# Residue replacements in a nanobody against a DUF434 protein

The target is a DUF434 domain-containing protein from Eubacteriaceae: MANAKRGFVPEDRRNFSSSALPVLQAASSDVCHLLNRGYSLSPTLTFVANHYQLSVRQRLAIMRSVCSTEQREQRTRKIVDPAALKGQTVWIDGFNQIITLEVMACRSPLFLGMDGAVRDLAALRGTYRLIPETAWAVRSLLRFLKSVDVGAAVILLDAPVSNSGRLRQAIFEANAAFGLDLAVPLIRGVDAELSGHNLVMTADSAVLDRCAGWINFTGSLAQQQPYPLIQVWQ

The starting binder is a 118-residue nanobody: QVQLVEYGGGSVQAGGYLRLSCVASGSTSSIAATGWYRQAPGKERELVASISNRDWEMYADSVKGRFTISRDNAKNTVYLQMNSLKPEDTAVYYCAARDKNSYTSLYWGQGTQVTVSS

Numbering is sequential along each chain and follows no antibody scheme. All structures and binding outcomes here are computational estimates, and none has been measured.

The site centres on target residues Leu221 to Leu229, where a helix runs into a loop. The binder meets this stretch with all three of its variable loops (CDR1 to CDR3) and part of its framework. CDR2 also reaches the target's Ala105 and Arg107 and a helical face bearing Trp136, Ser140 and Arg143.

Each candidate is built on the current lead, initially the starting binder, and compared with it.

## Tyr59 to Leu

By the model's reckoning, this variant is a stronger binder than the starting design. Both the old ring and the new aliphatic side chain at this CDR2 position only graze target Arg107, so the contacts do not explain the gain. Leu59 is carried forward.

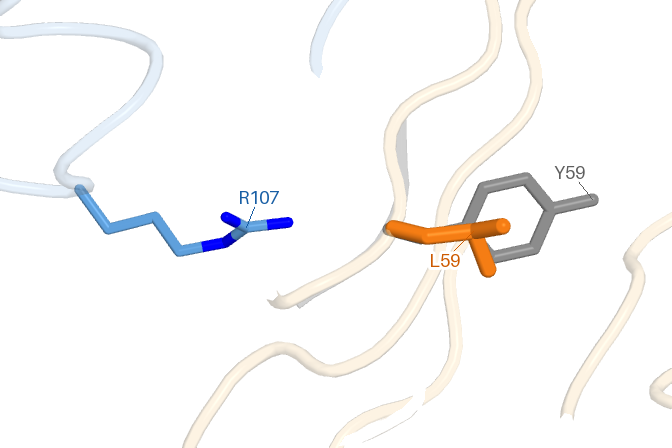
Tyr59 to Leu beside target Arg107, with the old side chain in gray, the new one in orange and the target in blue. Dashes in these pictures mark polar contacts in a single prediction; the text goes by what most predictions agree on, which may be fewer bonds.

## Arg54 to Val and Trp56 to Leu

This variant is predicted to gain affinity. In CDR2, Val54 lies against target Gln224 as arginine does, and its backbone gains a hydrogen bond to target Arg143. Leu56 keeps tryptophan's contacts with target Arg143, Leu221 and Gln224 but trades Ser140 for Trp136, to which the backbone of binder Glu57 now bonds.

Smaller side chains may let the loop settle closer, and removing a positive charge near Arg143 may help. Neither replacement can be credited alone, and both are kept.

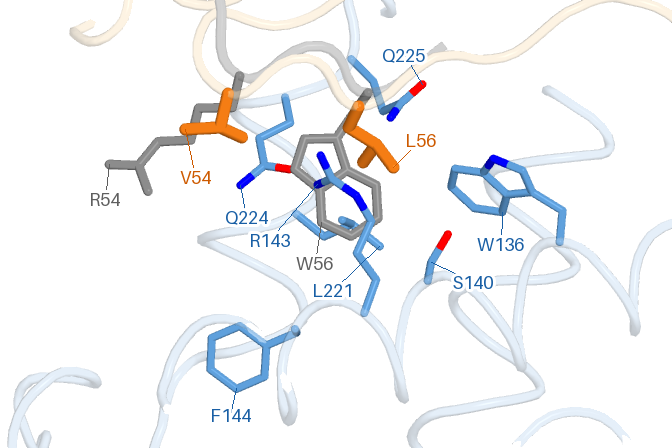
Arg54 to Val and Trp56 to Leu among target Trp136, Arg143, Leu221 and Gln224.

## Ala33 to Lys and Gly35 to Tyr

We'd expect this candidate to bind far more weakly than the current lead. In the lead's CDR1, Ala33 nestles against target Gln224, Gln225 and Pro226, and Gly35 just reaches Pro226. The variant cannot be placed reliably, perhaps because one or both larger side chains lack room. Neither is kept.

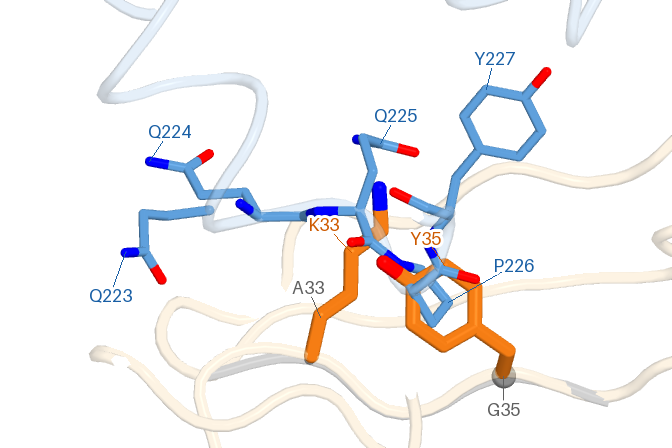
Ala33 to Lys and Gly35 to Tyr, laid onto the earlier pose near target Gln223 to Tyr227.

## Leu56 to Phe

The model rates this variant a much weaker binder. Phenylalanine still meets target Trp136, Arg143 and Leu221 but loses Gln224, and the backbone hydrogen bonds from binder Val54 and Glu57 disappear. The rigid ring may push CDR2 off the helix. Leu56 stays.

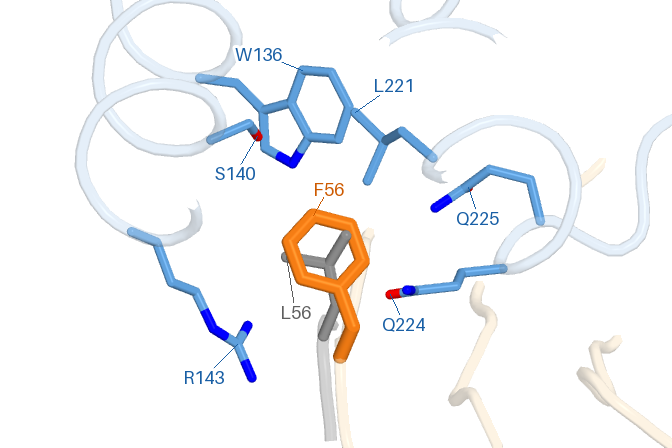
Leu56 to Phe among target Trp136, Arg143, Leu221 and Gln224.

## Asp55 to Leu

This candidate suffers a large loss of predicted affinity. Asp55 in CDR2 only brushes target Arg143, while leucine finds no lasting contact and binder Val54 loses its backbone bond to that arginine. Aspartate may support the loop's shape or offer a favourable nearby charge, and it is retained.

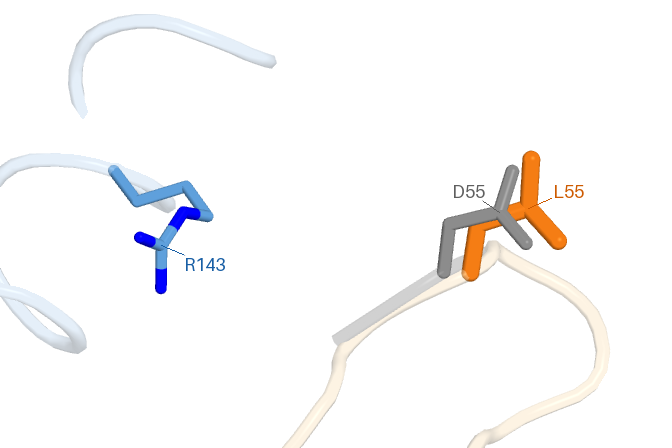
Asp55 to Leu beside target Arg143.

## Asp55 to His

Here we'd expect weaker binding than the current lead's. Histidine is polar, yet it too makes no consistent target contact, and the bond from binder Val54 to target Arg143 is again lost. Polarity alone seems insufficient, so the lead is unchanged.

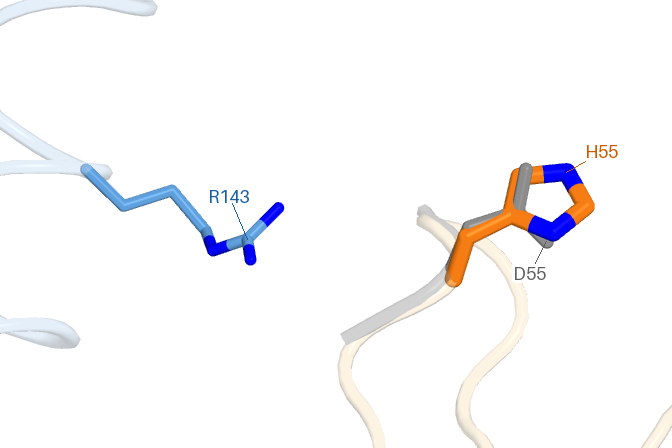
Asp55 to His beside target Arg143.

## Met58 to Ile and Tyr103 to Met

By the model's reckoning, this is a far weaker binder. In the current lead, Met58 of CDR2 rests on target Ala105, Arg107 and Trp136. Tyr103 of CDR3 covers target Leu112, Gln223 and Leu229, hydrogen-bonds to Gln223 and pairs backbone to backbone with Leu229.

The variant has no trustworthy bound arrangement. With two patches altered together, the loss cannot be assigned to either, and both replacements are dropped.

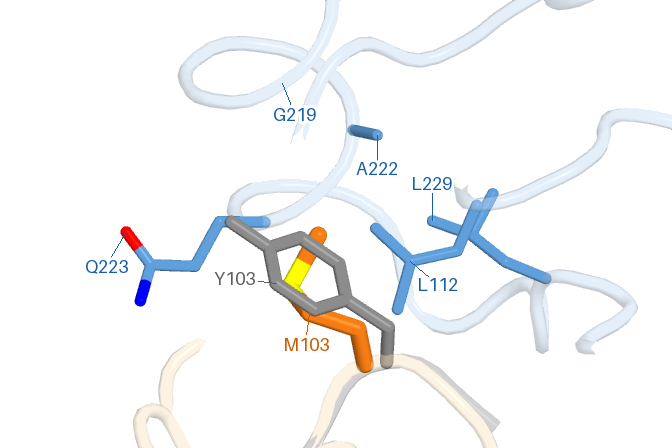
Tyr103 to Met among target Leu112, Gln223 and Leu229.

## Met58 to Gln

Predicted affinity falls sharply. Glutamine keeps contact with target Trp136 but loses Ala105 and Arg107, and binder Val54 loses its backbone bond. Glutamine is about as long as methionine, which suggests that its polar amide is what suits this patch poorly. The candidate is set aside.

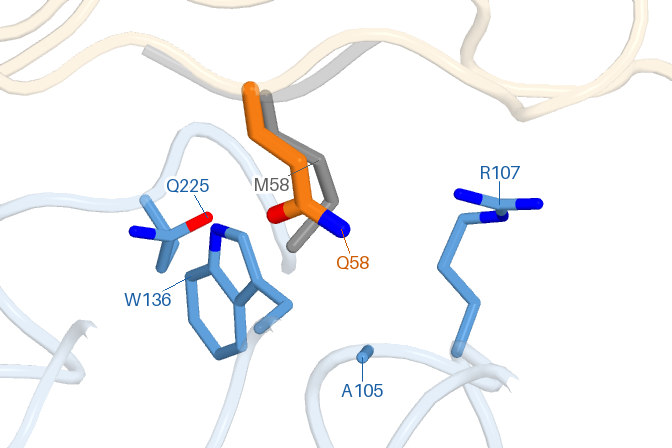
Met58 to Gln near target Ala105, Arg107 and Trp136.

## Tyr103 to Ala and Ser105 to Arg

For this pair, we'd expect much weaker binding. Ala103 retains the backbone pairing and packing with target Leu229 but no longer reaches Leu112 or Gln223. Also in CDR3, Ser105 skims target Pro228, whereas Arg105 finds no stable partner.

Binder Val54 and Leu56 also lose contacts with target Arg143, and binder Arg98 loses its bond to target Ala222. Removing the ring is a plausible cause, though the new arginine may contribute. Neither replacement is kept.

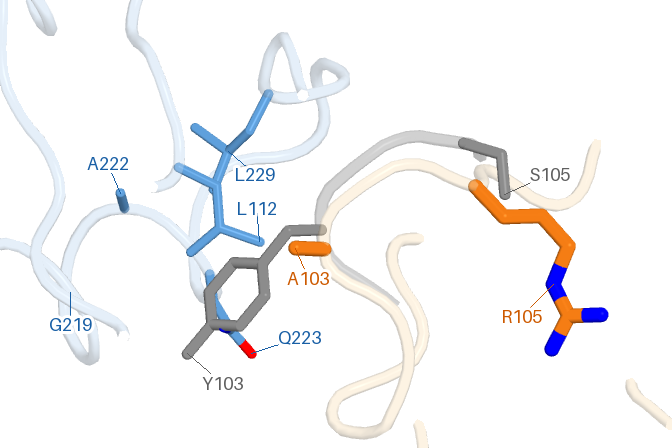
Tyr103 to Ala and Ser105 to Arg, with target Leu112, Gln223 and Leu229.

## Tyr103 to Ser

The model makes this variant a far weaker binder and cannot settle on a placement for it. This replacement isolates position 103: a small hydroxyl-bearing side chain apparently cannot stand in for a ring spanning target Leu112, Gln223 and Leu229. Tyr103 stays.

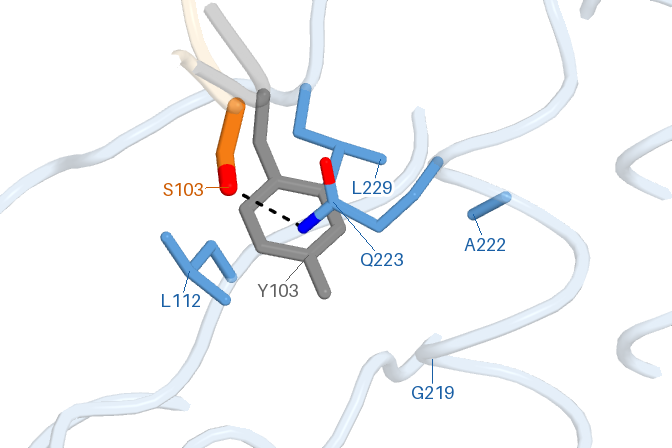
Tyr103 to Ser among target Leu112, Gln223 and Leu229.

## Ala33 to Lys and Arg98 to Leu

This variant is computed to lose a great deal of affinity. In the current lead, Arg98 of CDR3 lies along target Gln223 and hydrogen-bonds to the backbone of Ala222, Gln225 and Tyr227. A leucine side chain cannot donate such bonds, and Lys33 may crowd target Gln224 to Pro226. No reliable complex emerges, and either replacement could be responsible. Both are discarded.

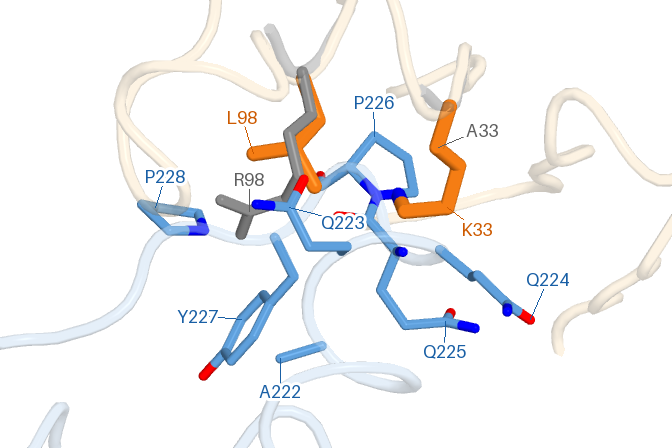
Ala33 to Lys and Arg98 to Leu, laid onto the earlier pose near target Ala222 to Pro228.

## Asp99 to Val

We'd expect stronger binding than the current lead's. Either residue makes only glancing contact with target Gln223, but the CDR3 neighbours change partners. The backbones of Asn101 and Ser102 now bond to Gln223, replacing bonds from binder Lys100 and Tyr103. The benefit may therefore be indirect, through loop shape. Val99 joins the lead.

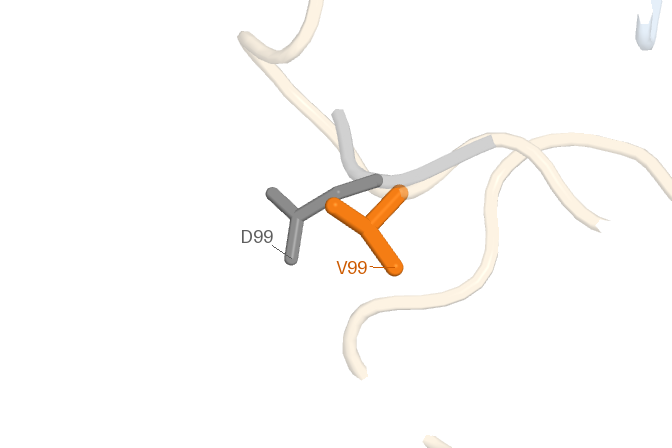
Asp99 to Val, with no target residue near enough to be drawn.

## Asp55 to Glu

By the model's estimate, this variant is a weaker binder. In the current lead, the backbone of Asp55 now bonds to target Arg143. Glutamate only grazes that residue, although binder Thr104 gains contact with target Gln231. Negative charge alone does not appear to be enough, and Asp55 stays.

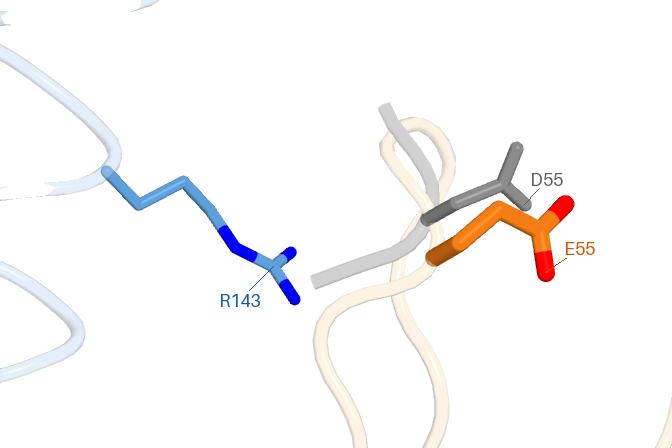
Asp55 to Glu beside target Arg143.

## Met58 to Leu

This variant gains predicted affinity. Methionine in the current lead touches target Ala105 and Trp136, and leucine holds both while also reaching Arg107. Binder Ser50 gains a hydrogen bond to Arg107, and framework Leu47 meets target Tyr227. A compact hydrophobic side chain seems to seat this region better. Leu58 is carried forward.

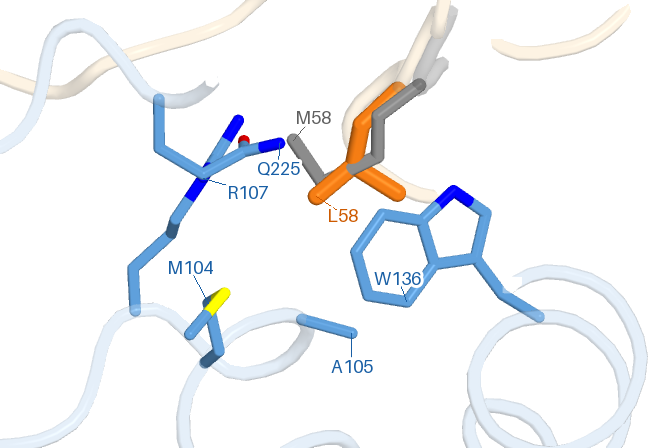
Met58 to Leu near target Ala105, Arg107 and Trp136.

## Asp55 to Gln

For this candidate, we'd expect weaker binding. The Gln55 backbone bonds to target Arg143, which aspartate only brushes in the current lead, but binder Ser50 loses its bond to target Arg107. This exchange does not clearly explain the decline. Asp55 is retained.

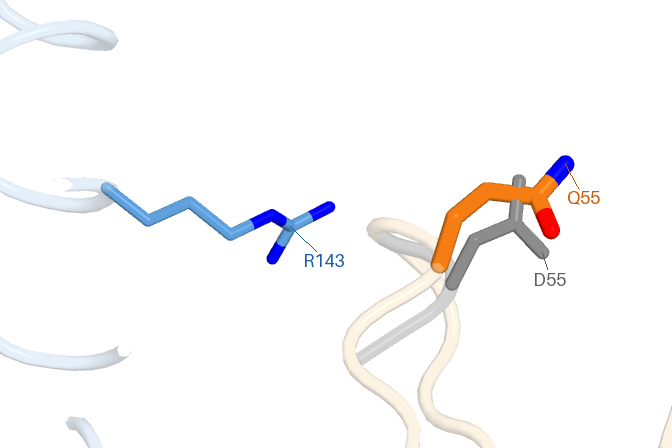
Asp55 to Gln beside target Arg143.

## Leu56 to Met

The model judges this a much weaker binder. Methionine keeps target Trp136 and Leu221 and adds Ser140, but gives up Arg143 and Gln224. The contacts from binder Leu47 to target Tyr227 and from binder Ser50 to target Arg107 also go. An unbranched, flexible chain may fill this space less well, and it is not adopted.

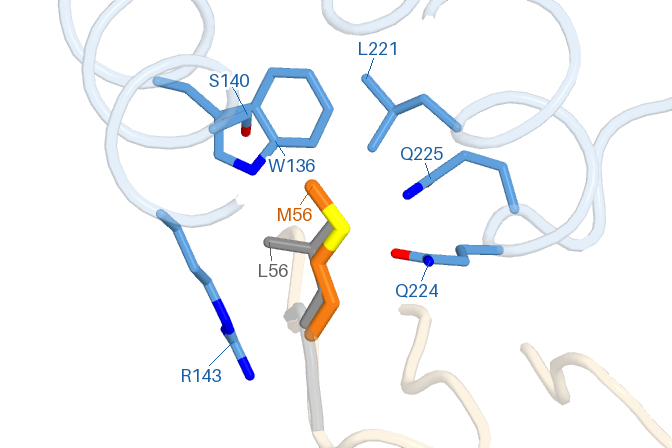
Leu56 to Met among target Trp136, Ser140, Arg143 and Leu221.

## Leu56 to Ile

This variant is predicted to lose affinity. Leucine's packing against target Trp136, Arg143, Leu221 and Gln224 fades to marginal contact, and binder Leu47, Ser50 and Val54 each lose an interaction. Since the residues are isomers, the position of the branch probably matters. Leu56 stays.

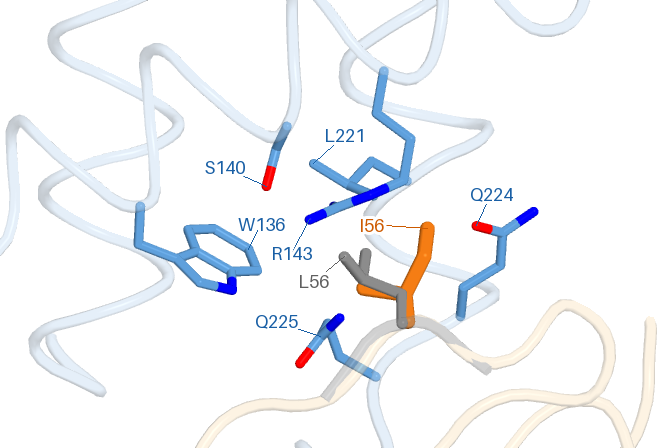
Leu56 to Ile among target Trp136, Arg143, Leu221 and Gln224.

## The resulting design and what the target favours

The best design carries Arg54 to Val, Trp56 to Leu, Met58 to Leu, Tyr59 to Leu and Asp99 to Val. It is predicted to bind far more strongly than the start, with a confidently modelled interface.

Its sequence is: QVQLVEYGGGSVQAGGYLRLSCVASGSTSSIAATGWYRQAPGKERELVASISNVDLELLADSVKGRFTISRDNAKNTVYLQMNSLKPEDTAVYYCAARVKNSYTSLYWGQGTQVTVSS

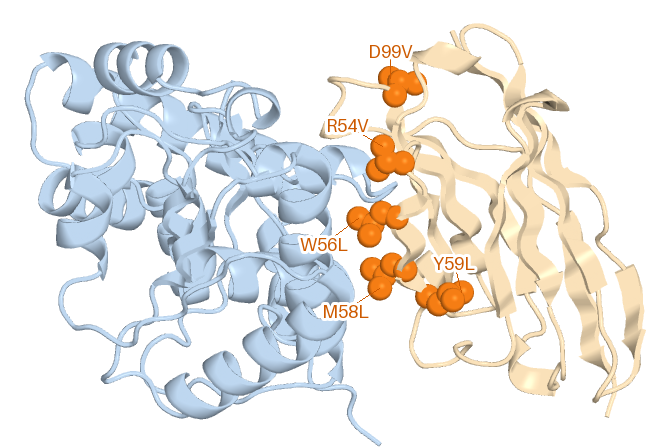
The whole final complex, with the target in pale blue, the binder in pale orange and side chains that differ from the start as orange spheres.

Around target Ala222 to Leu229, the predictions favour a small residue at binder position 33, Arg98 to bond with the target backbone, and the aromatic ring of Tyr103. Of these, only Tyr103 is tested alone. Against target Trp136 and its neighbours, they favour leucine at binder positions 56 and 58, with the CDR2 backbone close enough to bond to Trp136 and Arg143.

Positions with little direct contact also count: the predictions prefer the short, acidic Asp55 and the aliphatic Leu59 and Val99. Val54 is supported only together with Leu56.

They disfavour enlarging positions 33 and 35 together, shrinking Tyr103, putting a polar amide at 58, and even conservative replacements of Asp55 or Leu56, where shape appears to matter alongside chemistry.